User: The target is a fibronectin type-III domain-containing protein from Saprolegniaceae.

Target sequence: MAVAPPRCVGRTEVSIDMEIDEFSNEVSYVFQYKQPHEKWDDAVAVVAPQPRAILDDLNPTCTYHIRVQATTKATGAVAYSEAVAVDTEVPGCTPSPTCTIL

Starting minibinder: NMLRYMQDALLVLRKLIEKNYSKKKKRDKLTNIISLLERLAKNANEKDKIIFNELIIIVEDLRDKIDKVSEKEAKETAQKVYDMLKKVYESQ

Co-folded model of the target and the binder:
């Protein structure tokens, strides 16, 4: 199962708003995020029951690596997207996502 | 980006003052503040560099003893750092 990398659709100094492309109700999604030097085992998990979630209470002036864990409900099969790198920053009124696929 | 780094550090300090974080998250936020202060000290004039380096020492000490200090003590130290940094910010 291939999982598209998530997209940053907004951010502030302390939050990153993420969206899952091609969201399926047959799949359970969890965002995982960490700082670059941390291990994925230590990443923070945010359950995404909808195709969008806000990663909040983040450190300002900081890069986060973000990926999606997708679990197929029927089989329990687990897949991970490629990670993206997003910096916390104050974008304008309609921020352009700044995502780097790792 | 001196003004931005100061704004960011003040924001994180405000969060530490207003919210009750786990010890792990407090250490994470204090480490972030130290990183911002180090960037400030690197780019500051001689007078401000002294102040930023003093603030780094205070925040590092708090982080080192975070498991042993009370919530009240941690917030009081964060408030002291906030007030000192805000004065530098306002003098810009």
């Amino acid at each position: 199962m291939a999982v598209a990398p998530p997209r940053c659709v907004g951010r502030t100094e302390v939050s990153i708003d993420m969206e899952i492309d091609e969201f399926s109700n047959e799949v359970s999604y969890v965002f995982q995020y960490k700082q670059p030097h941390e291990k994925w085992d230590d990443a923070v998990a945010v359950v995404a029951p909808q195709p969008r979630a806000i990663l909040d209470d983040l450190n300002p002036t900081c890069t986060y690596h973000i990926r999606v864990q997708a679990t197929t409900k029927a089989t329990g099969a687990v897949a991970y997207s490629e990670a993206v790198a997003v910096d916390t920053e104050v974008p304008g009124c309609t921020p352009s996502p700044t995502c780097t696929i790792l | 980006n001196m003004l931005r780094y100061m704004q960011d550090a003040l924001l994180v300090l405000r969060k530490l003052i207003e919210k009750n974080y786990s010890k792990k998250k407090k250490r994470d936020k204090l480490t972030n503040i130290i990183s911002l202060l180090e960037r400030l000290a690197k780019n500051a004039n001689e007078k401000d560099k002294i102040i930023f380096n003093e603030l780094i020492i205070i925040v590092e000490d708090l982080r080192d003893k975070i498991d042993k200090v009370s919530e009240k003590e941690a917030k009081e130290t964060a408030q002291k750092v906030y007030d000192m940094l805000k004065k530098v910010y306002e003098s810009q």

All structures and binding effects here are computed predictions, and none has been checked by experiment.

The first step changes the binder's N to Q at position 32. What happens?

Reply: Computed binding goes down sharply. N32, on helix 2, rests against target N59 and hydrogen bonds to the backbone of target P60. With glutamine, no reliable binding pose emerges. The amide survives, so the extra methylene may push it out of register.

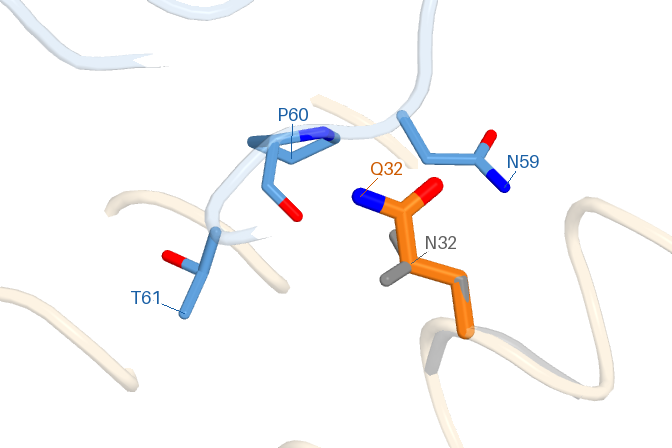
N to Q at position 32 is overlaid on the earlier pose, with the old side chain gray, the new one orange and target N59, P60 and T61 blue. Here and below, any dashes link polar atoms that lie close in one sampled model; the text follows the consensus of the predictions, so the two can differ.

User: What about D to Y at position 28?

Reply: The predicted effect is strongly negative. Binder D28, also on helix 2, hydrogen bonds to target N59, whereas the tyrosine variant cannot be placed with confidence. The ring may be too bulky for this polar spot.

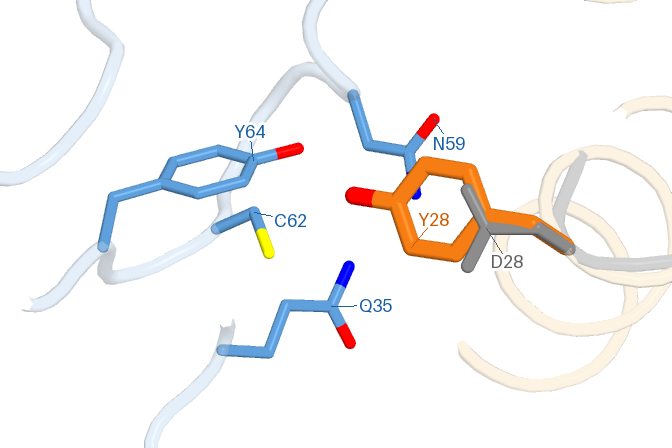
D to Y at position 28 is laid onto the earlier pose near target Q35, N59, C62 and Y64.

User: And D to S at position 28?

Reply: Predicted binding is improved, making this the best design so far. Serine keeps the hydrogen bond to target N59 and adds one to target Q35. A small hydroxyl that both donates and accepts plausibly suits these amides better than a carboxylate.

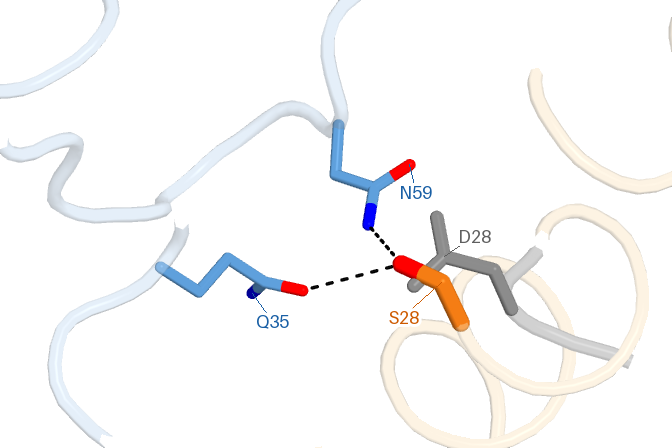
D to S at position 28 is shown with target Q35 and N59.

User: With S28 carried forward, what does Y to E at position 21 do?

Reply: It is predicted to be very harmful. Y21, in a binder loop, lies against target D57 and hydrogen bonds to it. Glutamate leaves the complex uncertain, perhaps because it removes that support and puts like charges together.

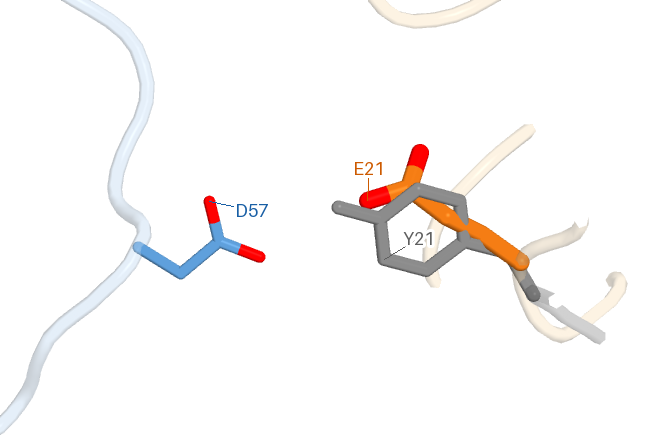
Y to E at position 21 appears beside target D57.

User: How does S to G at position 28 fare?

Reply: Predicted binding is greatly reduced. Glycine lacks the hydroxyl that reaches target Q35 and N59, and no dependable pose is found. Small size alone seems insufficient, and glycine may also loosen the helix.

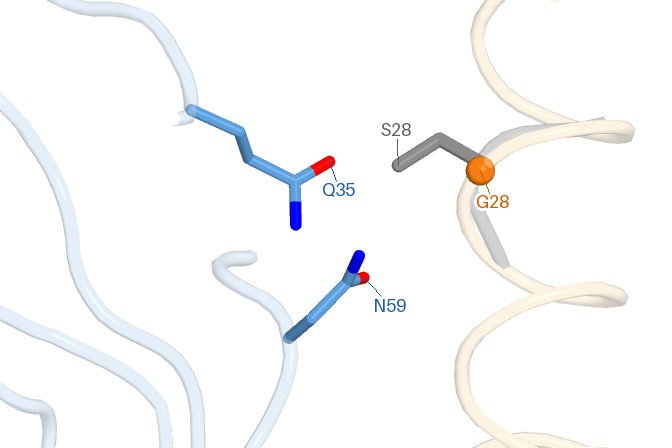
S to G at position 28 is superimposed on the earlier pose with target Q35 and N59.

User: The next step is L to R at position 36.

Reply: Computed binding goes down a long way. Binder L36, on helix 2, sits against target T61, while the arginine variant has no clear placement. A long, charged side chain is probably a poor substitute for that nonpolar contact.

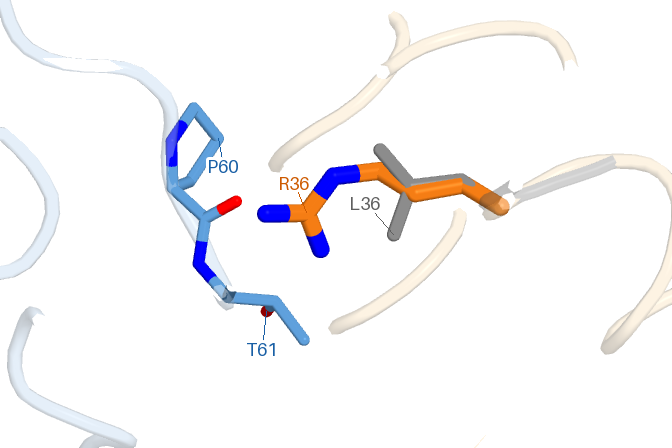
L to R at position 36 is overlaid on the earlier pose near target P60 and T61.

User: What follows from K to P at position 29?

Reply: This mutation has a large negative predicted effect. Binder K29 forms a salt bridge with target D57 and hydrogen bonds to its backbone and to target N59. Proline gives no trustworthy complex. Lacking a backbone amide hydrogen, it may distort helix 2, so the result says little about the value of lysine's own contacts.

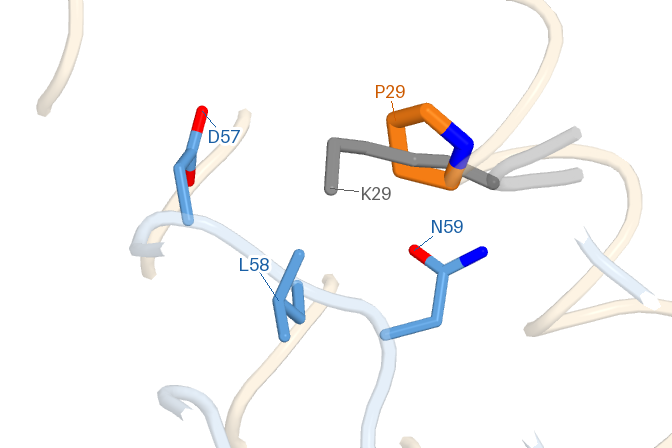
K to P at position 29 is shown with target D57, L58 and N59.

User: And R to K at position 39?

Reply: Predicted binding is essentially unchanged. Binder R39, on helix 2, only grazes target T61, and lysine makes no lasting contact, which suggests a peripheral position. The best design so far keeps R39.

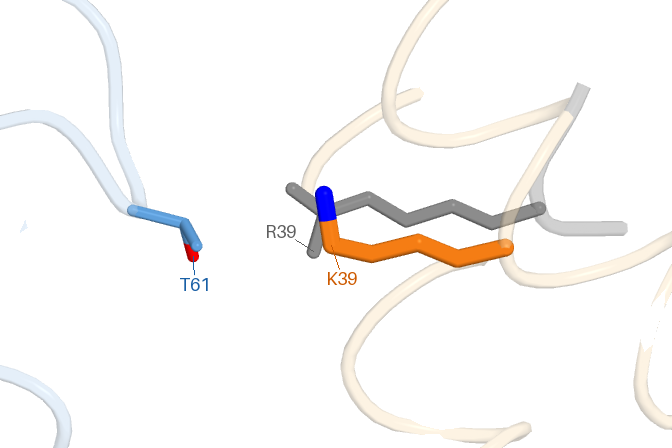
R to K at position 39 appears with target T61.

User: What does K to Y at position 29 do?

Reply: Computed binding goes down steeply. Lysine's links to target D57 and N59 give way to an uncertain pose. A rigid aromatic ring may not fit where a flexible chain does.

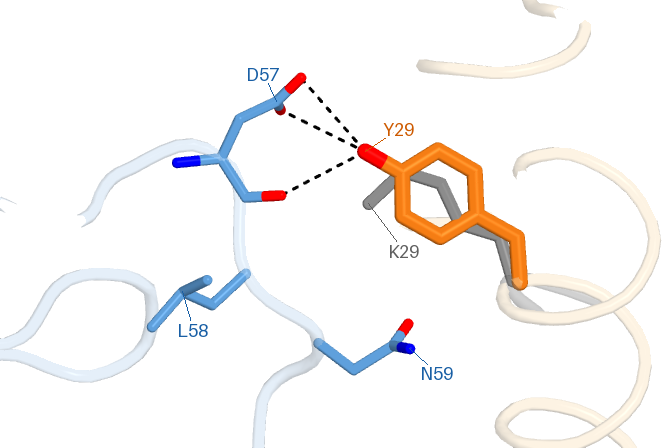
K to Y at position 29 is drawn beside target D57, L58 and N59.

User: How about N to H at position 32?

Reply: The mutation is predicted to be harmful. Histidine retains asparagine's contact with target N59 and its bond to the P60 backbone, and also touches target C62. Binder L11 newly meets target P60, and binder K24 reaches target D42 and the A43 backbone. However, binder S28 loses its hydrogen bond to target N59. The larger ring may shift the helix at a cost that the added contacts do not repay.

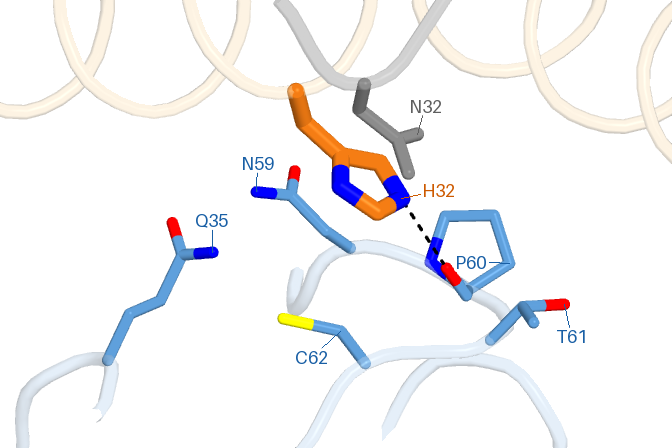
N to H at position 32 is shown among target Q35, N59, P60, T61 and C62.

User: What happens with K to M at position 29?

Reply: Computed binding goes up, and M29 joins S28 in the best design so far. Methionine gives up lysine's salt bridge and hydrogen bonds and merely brushes target N59. Its neighbors gain instead: binder K24 leans on target D42, binder K25 bonds to the target D57 backbone, and the backbone of binder S28 bonds to target N59. Flexible and helix-friendly, methionine may let this stretch settle in a way that proline and tyrosine do not.

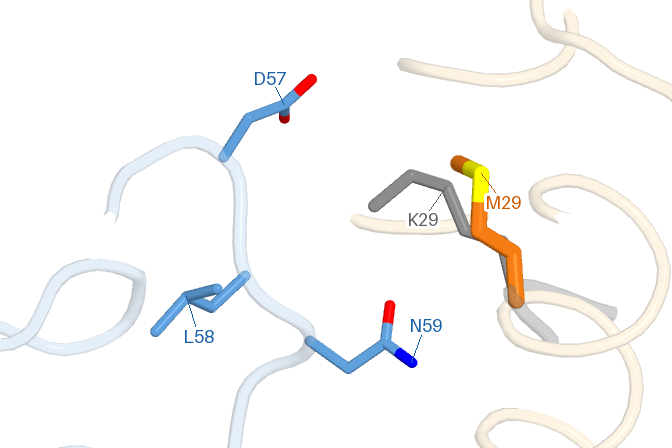
K to M at position 29 appears with target D57, L58 and N59.

User: On that design, what is the effect of R to D at position 4?

Reply: The predicted effect is strongly negative. R4, on binder helix 1, lies along target V90 and P91 and hydrogen bonds to the P91 backbone. Aspartate keeps only the packing against P91, probably because it is short and cannot donate that bond. A new salt bridge from binder K24 to target D42 does not compensate.

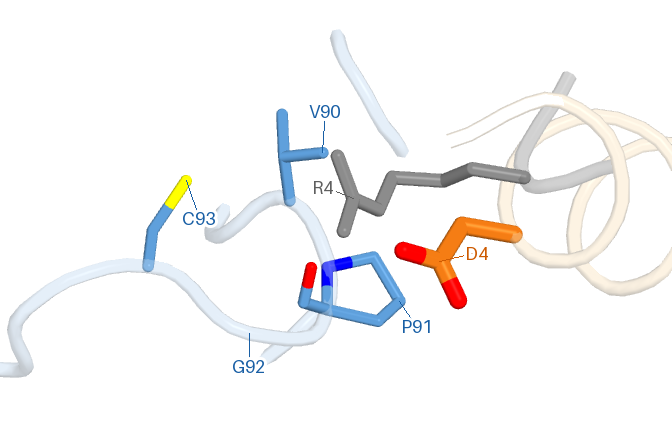
R to D at position 4 is shown near target V90, P91, G92 and C93.

User: And K to R at position 15?

Reply: Predicted binding is reduced. Binder K15, on helix 1, forms a salt bridge with target D57. Arginine keeps it, presses against D57 and adds hydrogen bonds to the target backbone at D57 and L58. These contacts do not explain the decline.

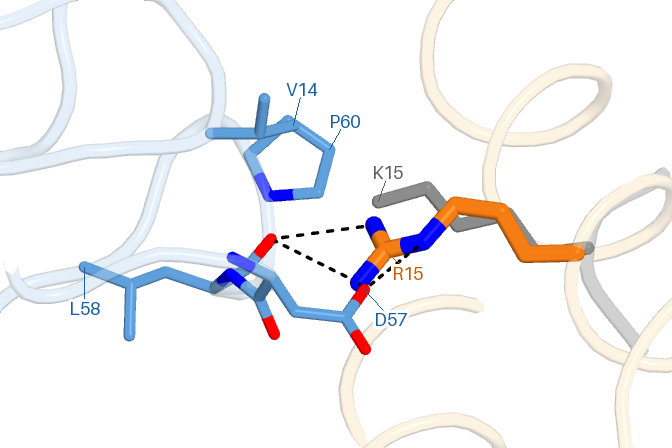
K to R at position 15 is drawn with target V14, D57, L58 and P60.

User: The next step is K to D at position 25.

Reply: It is predicted to be very harmful. Binder K25, on helix 2, hydrogen bonds to the backbone of target D57, and the aspartate variant finds no convincing pose. Aspartate cannot donate that bond and is probably repelled by the target's acid.

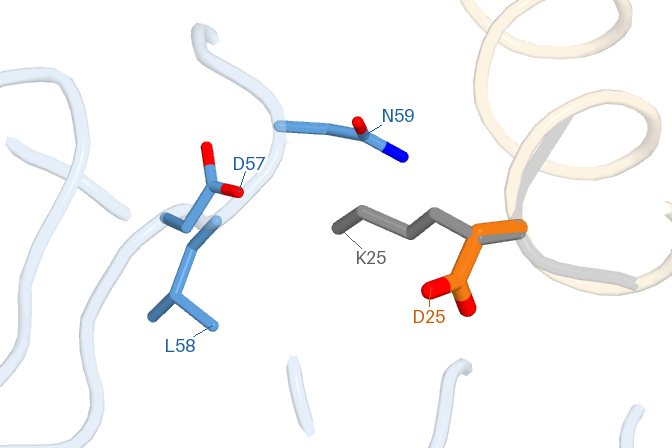
K to D at position 25 is laid onto the earlier pose beside target D57, L58 and N59.

User: What about Y to N at position 5?

Reply: Computed binding goes down sharply. Binder Y5, on helix 1, only skims target T61, yet asparagine leaves the complex unresolved. So light a contact does not account for a loss this large.

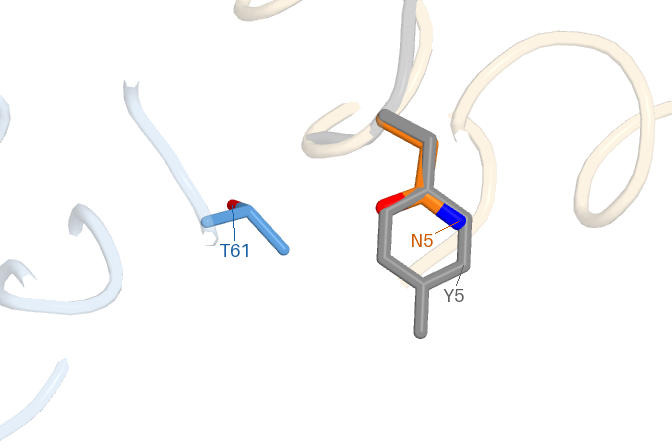
Y to N at position 5 is overlaid on the earlier pose with target T61.

User: How does K to G at position 15 turn out?

Reply: Predicted binding is greatly reduced. Glycine removes the salt bridge to target D57, and no reliable pose remains. Both the missing charge and a floppier helix 1 could contribute.

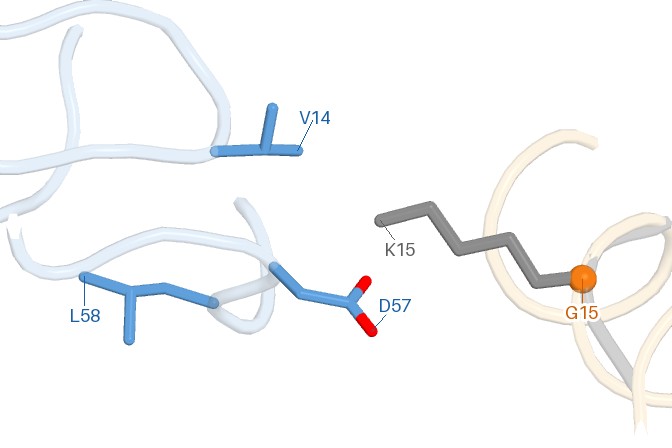
K to G at position 15 is superimposed on the earlier pose near target V14, D57 and L58.

User: What does D to L at position 8 do?

Reply: The predicted effect is strongly positive, so L8 enters the best design so far. Binder D8, on helix 1, touches target P60 and hydrogen bonds to target T61. Leucine instead nestles against target E13, P60 and P91. Binder R4 gains a salt bridge to target E13, and binder Y5 settles onto target T61 and P91, although binder L36 loses touch with T61. The proline rings offer a nonpolar surface that leucine can probably cover without the cost of burying a charge.

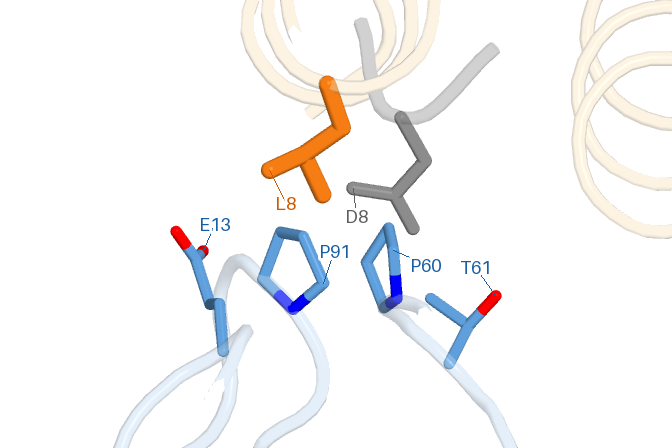
D to L at position 8 is shown with target E13, P60, T61 and P91.

User: With L8 in place, what about Y to F at position 21?

Reply: Computed binding goes down steeply. Without the hydroxyl, the ring loses its hydrogen bond to target D57 and scarcely contacts it. Binder K19 picks up a salt bridge to that aspartate, but this is not enough. Together with the glutamate result, this suggests that the position needs a well-placed hydrogen bond donor.

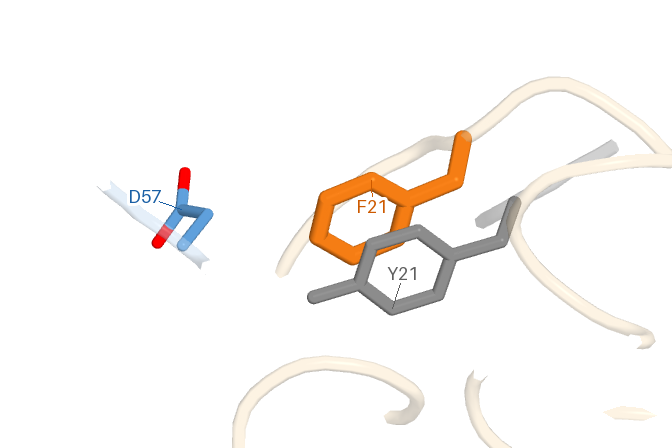
Y to F at position 21 appears beside target D57.

User: And L to A at position 8?

Reply: This mutation is predicted to be very harmful. Alanine still touches target P60 and P91 but no longer reaches target E13. Binder Y5 comes away from target T61 and P91, and binder N32 loses its packing against target P60, while binder L36 regains target T61. Nonpolar character alone seems insufficient, and leucine's bulk may help seat its neighbors.

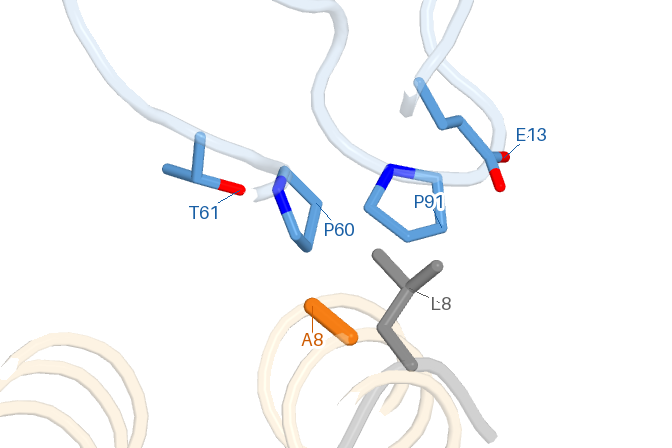
L to A at position 8 is drawn with target E13, P60, T61 and P91.

User: Which design is best overall, and what does this target want from a binder?

Reply: The best carries D to L at position 8, D to S at position 28 and K to M at position 29. Its predicted binding is greatly improved over the start, and its interface is modeled with confidence.

Final sequence: NMLRYMQLALLVLRKLIEKNYSKKKKRSMLTNIISLLERLAKNANEKDKIIFNELIIIVEDLRDKIDKVSEKEAKETAQKVYDMLKKVYESQ

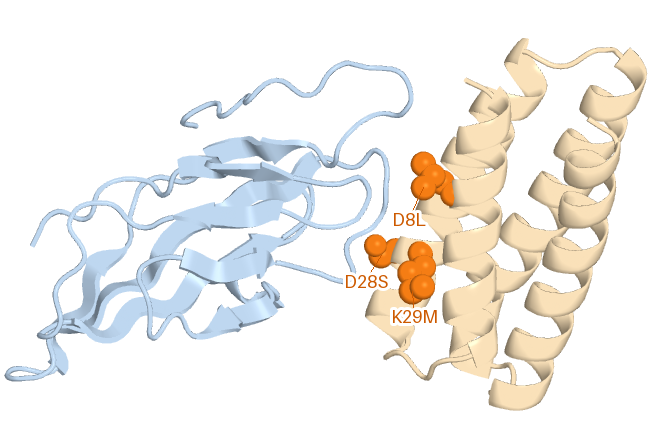
The final complex shows the target in pale blue and the binder in pale orange, with side chains that differ from the start as orange spheres.

The predictions favor nonpolar cover for target P60 and P91, supplied by a leucine-sized side chain at binder position 8 with Y5 and V12 alongside. The long, positive binder R4 borders this patch, lying on target P91 and pairing with target E13.

Around target D57, they favor positive charges and hydrogen bond donors on the binder: lysine in preference to arginine at 15, tyrosine with its hydroxyl at 21, and lysine at 25. Binder K24 also bonds to the target D42 backbone.

At target Q35, N59 and the P60 backbone, they favor compact polar groups, namely binder S28 and N32. Beside these, flexible, neutral methionine does best of the residues tried at 29, despite making little contact itself.

The predictions argue against acidic residues at binder positions 4, 8, 21 and 25, tyrosine at 28 or 29, larger side chains at 32, shrinking 5 or 8, arginine at 36, and glycine or proline in the contacting helices. Added contacts alone do not ensure better predicted binding, so each mutation is best judged together with what its neighbors gain and lose.